Our target was 5-carboxymethyl-2-hydroxymuconate Delta-isomerase from Alphaproteobacteria.

The target sequence: MPHVVIEYFTEDPLDRTAVLQTALDTAAGSGVMNRADIKVRLVPSEAILMGDGRSSFLHVTISMLTGRTDEAKLAVAQAMTGALRDLCPQIGAISTDIRDMNPACYKKSLAE

The starting nanobody, numbered sequentially along the chain: QVKLEESGGGLVQAGGSLRLSCAASGRTFSIALVGWFRQTPGKERELVAAIIIAIGRKHYADSVKGRFTISRDNAKSTVYLQMNSLKPEDTAVYYCAALVKGEGDFYWGPGTQVTVSS

Predicted structure:
């Protein structure tokens, strides 16, 4: 089940609710994952040092079960990066990576 | 099943414009994302533009931003790629592709050739 983890650092204003909502809508709209299963979260970095001298970043890791082609995953990653770039023009670097989870080693429990 | 068919390719001079069409048939209500890919001989396919149907969100490769526009006509199950300010490096076979809800791979059209002469 998809986990969308957004690691970031910025000293400029960031609309956290809009970032979370945009990421959820983009991931759900892609067709490769079910909206009800998506878990989106923000993880702030305490400090950064970037080799190219940029002072802000936003990096999305999407973890989902296997079964999608690289072309489908790339389309999702490009859609996510583009959506967040449009939302956050002030962020120096934005990137998205998609990782497969092994279904034989993944379990979820939902409280009723 | 989803079937895709491209049209509108051809030969155009640099600086010119073309409009590609991708007609979808079959279970078109299940399409979640439509993309335009292009491929030149000896290179991997490049995702040029995409649209997420449910939210209307559009995405473009850096090489075509500001020149290409993806759009759709929901009533006719057709997606378009308007290509303006064409350059010789835009010469490629252009493929329409669709991701269907719950599936993990694209359905592909047969492709249409675009040739931009200098």
């Amino acid at each position: 089940m998809p986990h969308v983890v957004i690691e970031y650092f910025t000293e400029d204003p960031l609309d956290r609710t809009a970032v979370l909502q945009t990421a959820l809508d983009t991931a759900a709209g892609s067709g490769v994952m079910n909206r009800a299963d998506i878990k989106v979260r923000l993880v702030p970095s305490e400090a950064i040092l970037m080799g190219d001298g940029r002072s802000s970043f936003l990096h999305v890791t999407i973890s989902m079960l296997t079964g999608r082609t690289d072309e489908a995953k790339l389309a999702v990653a490009q859609a996510m990066t583009g959506a967040l770039r449009d939302l956050c023009p002030q962020i120096g670097a934005i990137s998205t990576d998609i990782r497969d989870m092994n279904p034989a080693c993944y379990k979820k429990s939902l409280a009723e | 099943q989803v079937k895709l068919e491209e049209s509108g390719g051809g030969l155009v001079q640099a600086g010119g414009s073309l409009r590609l069409s991708c007609a979808a048939s079959g279970r078109t209500f299940s399409i979640a994302l439509v993309g335009w890919f292009r491929q030149t001989p000896g290179k991997e396919r490049e995702l040029v533009a995409a649209i997420i149907i449910a939210i209307g969100r559009k995405h473009y490769a850096d090489s075509v931003k500001g020149r290409f526009t993806i759009s759709r006509d929901n009533a006719k199950s057709t997606v378009y790629l308007q290509m303006n300010s064409l350059k010789p490096e835009d010469t490629a076979v252009y493929y329409c592709a669709a991701l269907v809800k719950g599936e993990g791979d694209f359905y592909w059209g047969p492709g249409t050739q675009v040739t931009v002469s200098s």

Every structure and binding effect here came from computation, and none was measured.

## Mutant 1: G56D

When G56D was introduced into the nanobody's CDR2, the complex was predicted to be tighter than the starting one. Neither the glycine nor the aspartate held a steady contact with the target, so the contacts did not explain the gain. An indirect effect on the shape of the loop was one possibility. This mutant became the incumbent, our best design so far.

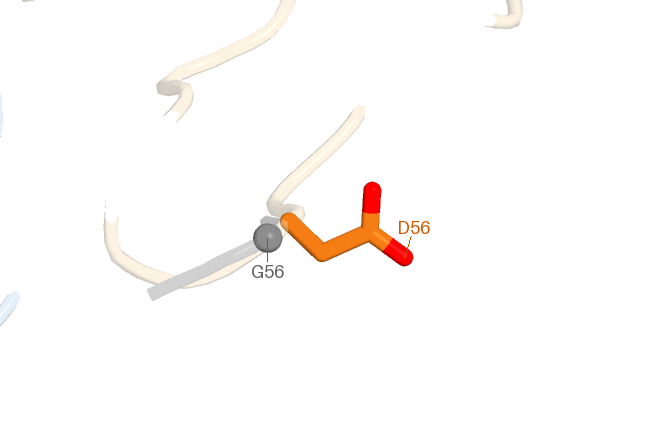
G56D, with no target residue near enough to draw; in the close-ups, the old side chain is gray, the new one orange and target residues blue. The close-ups each come from a single predicted structure, whose polar contacts are dashed; a bond that most other predictions lack is treated as absent in the text.

## Mutant 2: F106P

Once F106P was made in CDR3, the nanobody was expected to grip the target far more loosely than the incumbent did. The phenylalanine had rested against E71, A72 and A75 on a target helix, where the small alanines presumably left room for a broad ring. With proline, the nanobody could not be placed reliably on the target. Proline removes that ring and also constrains the backbone, and either could have done the damage. F106 stayed.

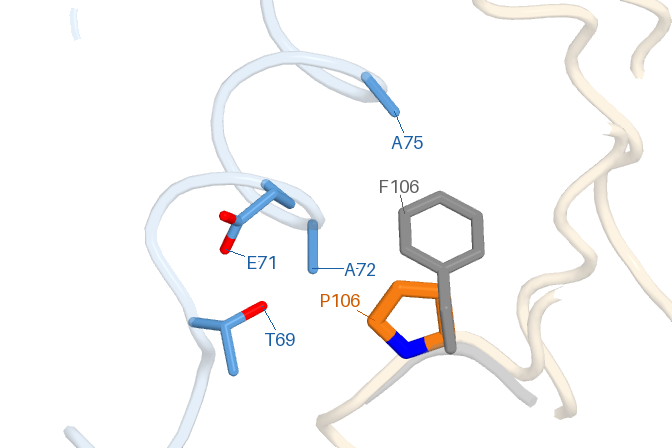
F106P beside target residues T69, E71, A72 and A75.

## Mutant 3: G104L

The next CDR3 mutant, G104L, was classed as lowering predicted affinity. The glycine had formed a backbone-to-backbone hydrogen bond with T69 in a target loop. Leucine lost that bond and lay against the target's G67 and R68, while the nanobody's L99 picked up contact with target V32. The added packing did not compensate, perhaps because this stretch of CDR3 needed a shape that glycine adopts most easily. We kept G104.

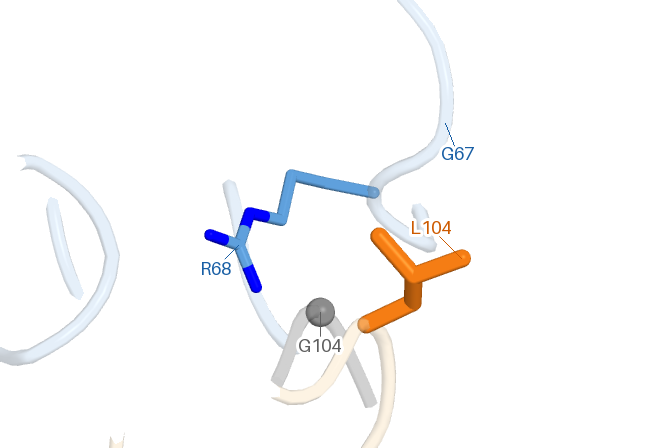
G104L with the target's G67 and R68.

## Mutant 4: A32V

Placed in the incumbent's CDR1, A32V shifted predicted binding sharply for the worse. The alanine had only grazed the target's G29, S30 and G31, where a helix gives way to a loop. With valine, no dependable bound arrangement emerged. A likely reading was that there was little room for a branched side chain, so even a light contact could mark a tight spot. The alanine remained.

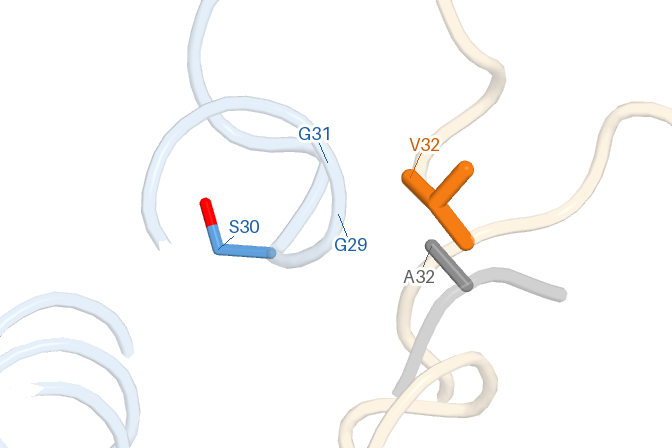
A32V next to target residues G29, S30 and G31.

## Mutant 5: D105F

For D105F, back in CDR3, the computed verdict was better binding than the incumbent's. The aspartate had leaned on the target's T69 and hydrogen-bonded to it, but had also held its negative charge close to the target's E71. Phenylalanine merely brushed T69 and A72. Since the ring added so little contact, the gain probably came from relieving the repulsion, even at the price of a hydrogen bond. The new incumbent carried G56D and D105F.

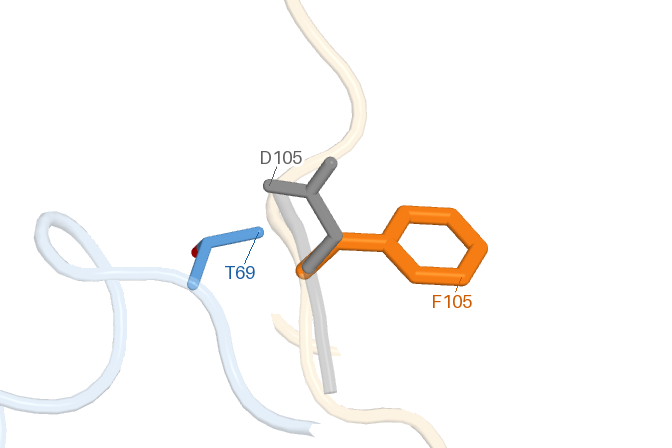
D105F alongside the target's T69.

## Mutant 6: R57Y

With R57Y introduced into CDR2, the modelled complex was tighter. In the starting design this arginine had formed a salt bridge with the target's D86, but in the incumbent it only lay against A83. Tyrosine kept that contact and hydrogen-bonded to D86 and to the backbone of the target's G82 and A83. Its structure seemed to suit this stretch of helix, offering a ring for the alanine and a hydroxyl for the polar groups nearby.

Elsewhere, the nanobody's framework residue R45 gained a salt bridge with target E71, which may also have helped. R57Y joined the incumbent.

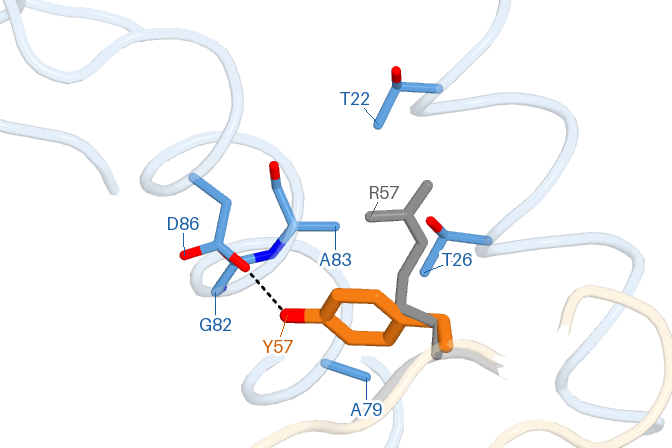
R57Y among target residues including A79, G82, A83 and D86.

## Mutant 7: F29D

After F29D was made in CDR1, the predicted grip was about as tight as the incumbent's. Neither side chain had any lasting contact with the target. That probably explained how a change as drastic as aromatic to acidic could pass with so little effect. The mutation was not carried forward.

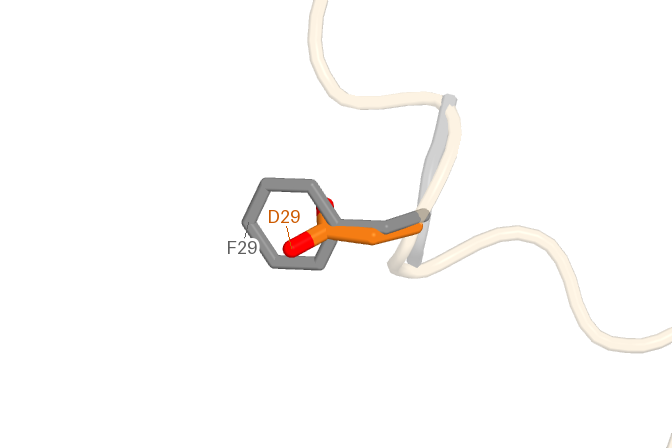
F29D, with no target residue close enough to appear.

## Mutant 8: L99T

L99T, in CDR3, came out as an affinity-reducing mutant in the prediction. The leucine had lightly touched the target's S30, V32 and A72. Threonine formed a hydrogen bond to the backbone of S30, and the nanobody's L33 settled against that same serine, but the bridge from R45 to target E71 disappeared. The longer, nonpolar leucine may have filled this partly hydrophobic space better, and a new hydrogen bond was not enough to offset the change. L99 stayed.

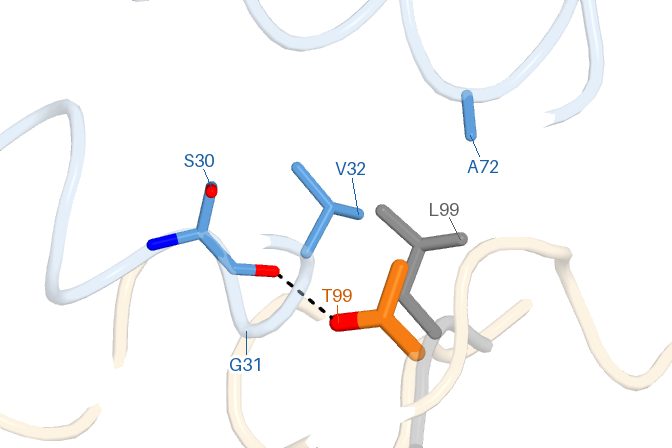
L99T with target residues S30, G31, V32 and A72.

## Mutant 9: L33E

Putting L33E into the incumbent's CDR1 moved predicted binding strongly in the unfavorable direction. The leucine had made only glancing contact with the target's S30, yet the glutamate mutant had no trustworthy binding position. So faint a contact could hardly account for that. Perhaps the leucine supported the surrounding loops, or a charge here was too costly to shield from water. We kept the leucine.

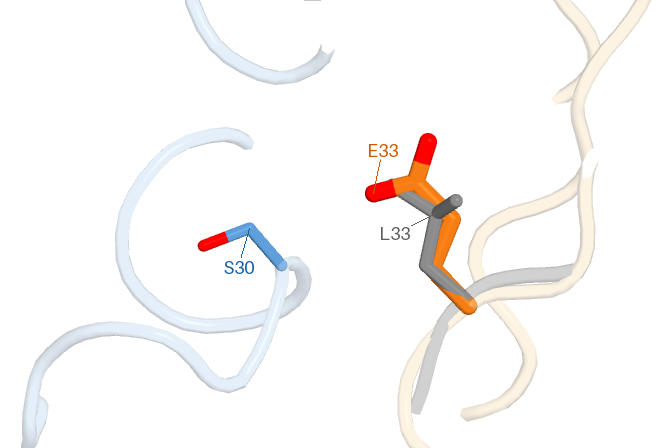
L33E, laid onto the earlier design's pose, near the target's S30.

## Mutant 10: Y57K

The call on Y57K, in CDR2, was much weaker predicted binding than the incumbent's. Lysine still lay against the target's A83, but the tyrosine's hydrogen bonds to D86 and to the backbone of G82 and A83 were gone. You might have expected lysine to pair with D86, but no salt bridge formed.

The rest of the interface shifted too. The nanobody's L47 gained a backbone hydrogen bond to target Q78, its H59 met target A79, and its W108 met target E71, while R45 lost its bridge to E71. These gains did not rescue the mutant, which suggested that tyrosine's well-placed bonds mattered more than a complementary charge. Y57 was retained.

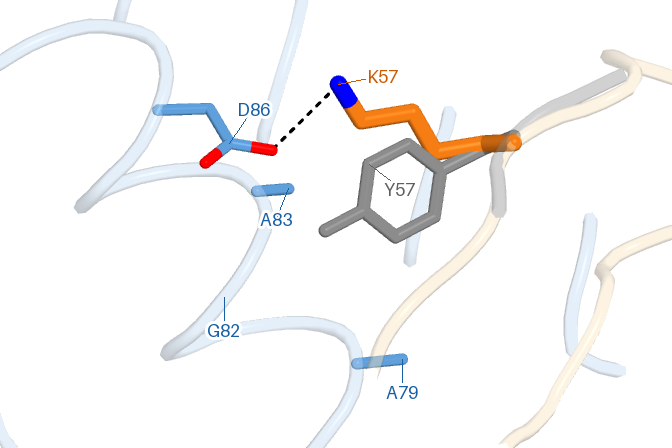
Y57K facing target residues A79, G82, A83 and D86.

## Mutant 11: L33R

When L33R was introduced into CDR1, the complex was computed to be far weaker. In place of leucine's slight touch on the target's S30, arginine left the nanobody without a credible docked position, just as glutamate had. Both signs of charge had now fared badly, which pointed to a need for an uncharged, probably hydrophobic residue. The incumbent stood.

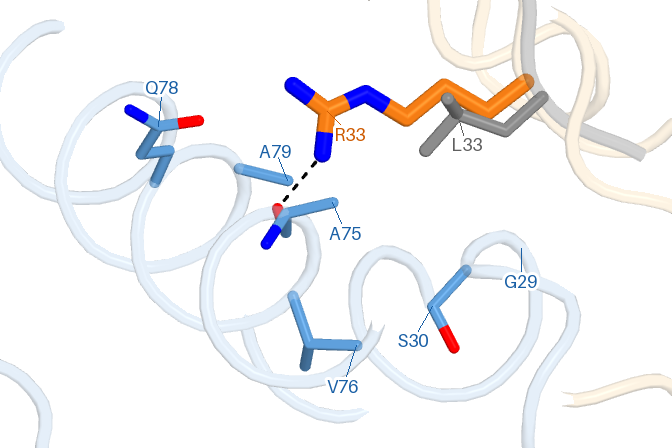
L33R with nearby target residues, including G29, S30, A75 and A79.

## Mutant 12: G104P

Once G104P was in CDR3, the nanobody was predicted to hold the target much more loosely than the incumbent did. Glycine's backbone had been hydrogen-bonded to that of the target's T69, whereas the proline mutant could not be positioned with any certainty. Proline has no backbone NH and very little conformational freedom, so it plausibly prevented the loop from taking its bound shape. G104 stayed.

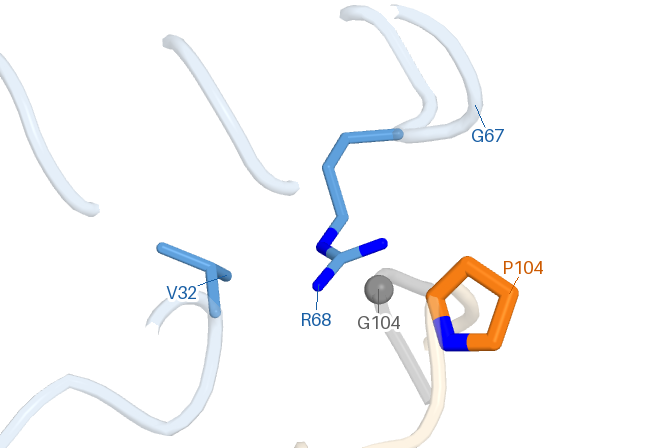
G104P beside the target's V32, G67 and R68.

## Mutant 13: F106M

The CDR3 mutant F106M was classed as strongly reducing predicted affinity. Methionine preserved phenylalanine's contacts with the target's E71 and A72 but lost the one with A75. The nanobody's L99 moved against target V32, and R45 lost its salt bridge with E71. Being hydrophobic was apparently not sufficient here, as a slim, flexible chain did not cover the helix the way the flat ring had. We kept F106.

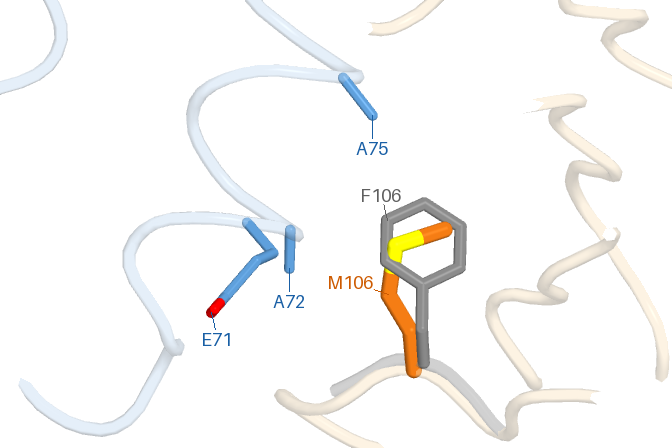
F106M against target residues E71, A72 and A75.

## Mutant 14: H59M

H59M, placed in the incumbent's CDR2, shifted predicted binding unfavorably. The histidine had rested on the target's Q78. Methionine reached both Q78 and A79, and the nanobody's Y57 also gained contact with A79. However, the nanobody's I52 came away from target T26, and the bridge from R45 to target E71 was lost. The local gain seemed to come at the expense of the fit elsewhere, and the histidine remained.

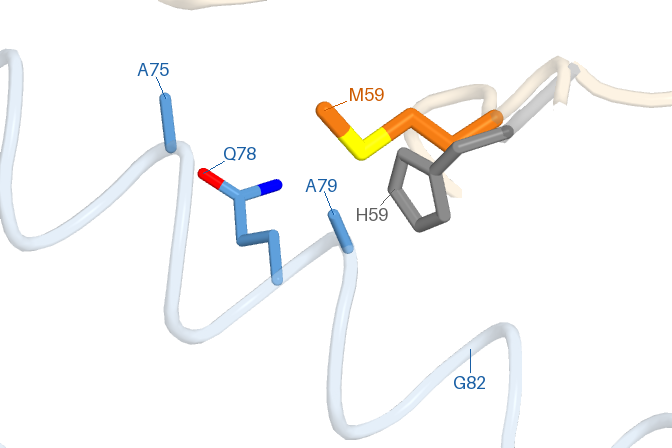
H59M with the target's A75, Q78, A79 and G82.

## Mutant 15: G104S

For G104S, in CDR3, the prediction was greatly weakened binding relative to the incumbent. Serine kept glycine's backbone hydrogen bond with the target's T69, added a bond to the backbone of G67 and lay against R68. The nanobody's R45, though, lost its bridge to target E71.

The local contacts did not explain so large a drop, and they showed that preserving the T69 bond was not enough. Taking leucine, proline and serine together, the simplest inference was that the loop depended on glycine's small size or backbone freedom. The incumbent was unchanged.

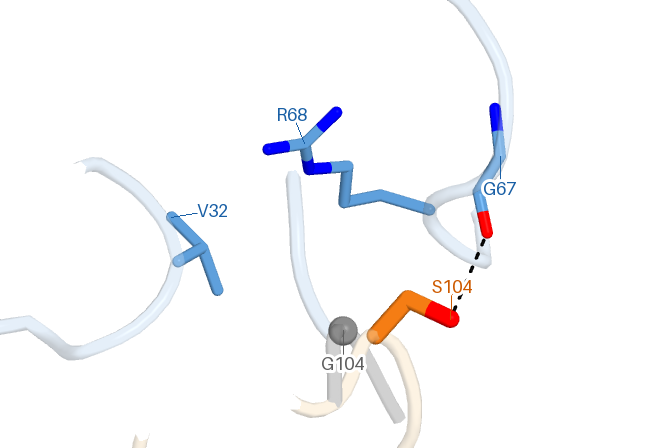
G104S near target residues V32, G67 and R68.

## Mutant 16: Y57W

Introducing Y57W into CDR2 gave a weaker modelled complex. Tryptophan spread across the target's A79, G82 and A83, but made none of tyrosine's hydrogen bonds to D86 or the helix backbone. The loss was milder than with lysine, consistent with an aromatic ring doing part of the job and tyrosine's hydroxyl doing the rest. Y57 stayed.

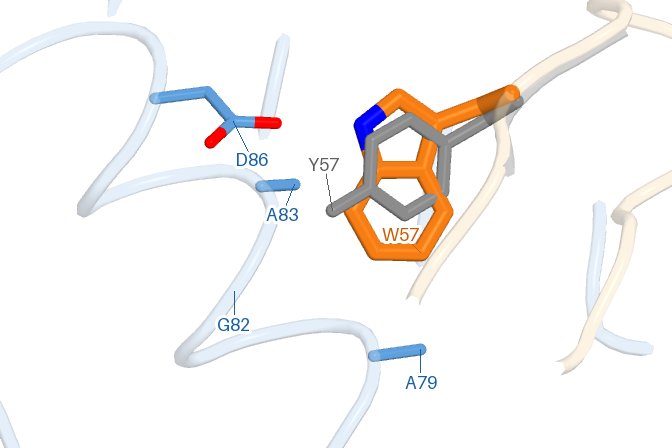
Y57W over the target's A79, G82, A83 and D86.

## Mutant 17: F106H

With F106H made in CDR3, the expected grip was far looser than the incumbent's. Phenylalanine had covered the target's E71, A72 and A75, but histidine yielded no convincing bound arrangement. Histidine is also flat and aromatic, so its smaller size and greater polarity were the likely problems. Alongside proline and methionine, it suggested that this patch called for a broad, nonpolar ring. F106 was kept.

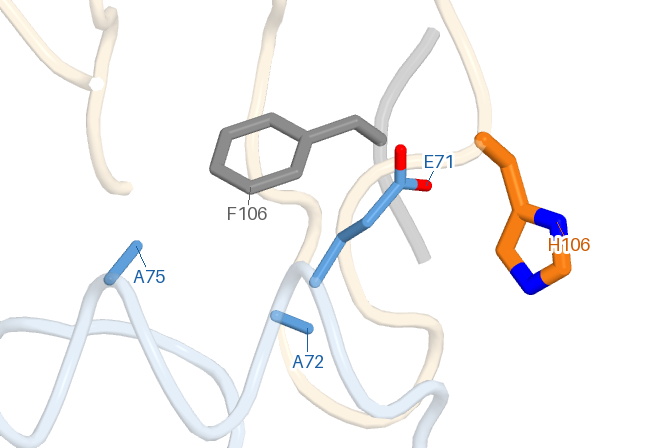
F106H, laid onto the earlier design's pose, with target residues E71, A72 and A75.

## What the predictions favored

The best design overall was mutant 6, carrying G56D, D105F and R57Y. Its predicted binding was far better than the starting nanobody's, and its interface was modelled with confidence.

Its sequence was: QVKLEESGGGLVQAGGSLRLSCAASGRTFSIALVGWFRQTPGKERELVAAIIIAIDYKHYADSVKGRFTISRDNAKSTVYLQMNSLKPEDTAVYYCAALVKGEGFFYWGPGTQVTVSS

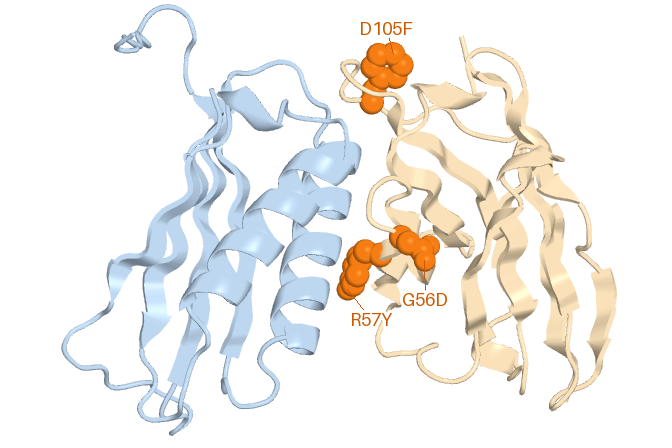
The whole final complex, with the target in pale blue, the nanobody in pale orange and the side chains that differ from the start as orange spheres.

So what did this target want from a binder? The predictions favored aromatic side chains against its alanine-rich helix: phenylalanine at nanobody position 106 over E71, A72 and A75, and tyrosine at 57, where it could hydrogen-bond around G82, A83 and D86. Between those patches, the nanobody's L47 covered A75 and Q78, and histidine at 59 suited Q78 better than methionine did. The target's loops were held through backbone hydrogen bonds, from nanobody G102 to G31 and from G104 to T69, and nothing tried could replace G104. The nanobody's I52 and I55 supplied hydrophobic contact with target D25, T26 and G29, although neither they nor L47 or G102 were varied.

Near the target's E71, the predictions favored a nanobody with no negative charge at 105 and with R45 free to form its salt bridge. They also favored aspartate over glycine at 56, for reasons the contacts did not reveal. They disfavored extra bulk at nanobody position 32, either charge at 33, and the smaller, polar threonine at 99, even though the original residues there only skimmed the target. Above all, they argued against adding a local contact at the cost of loop shape or the fit of the wider interface.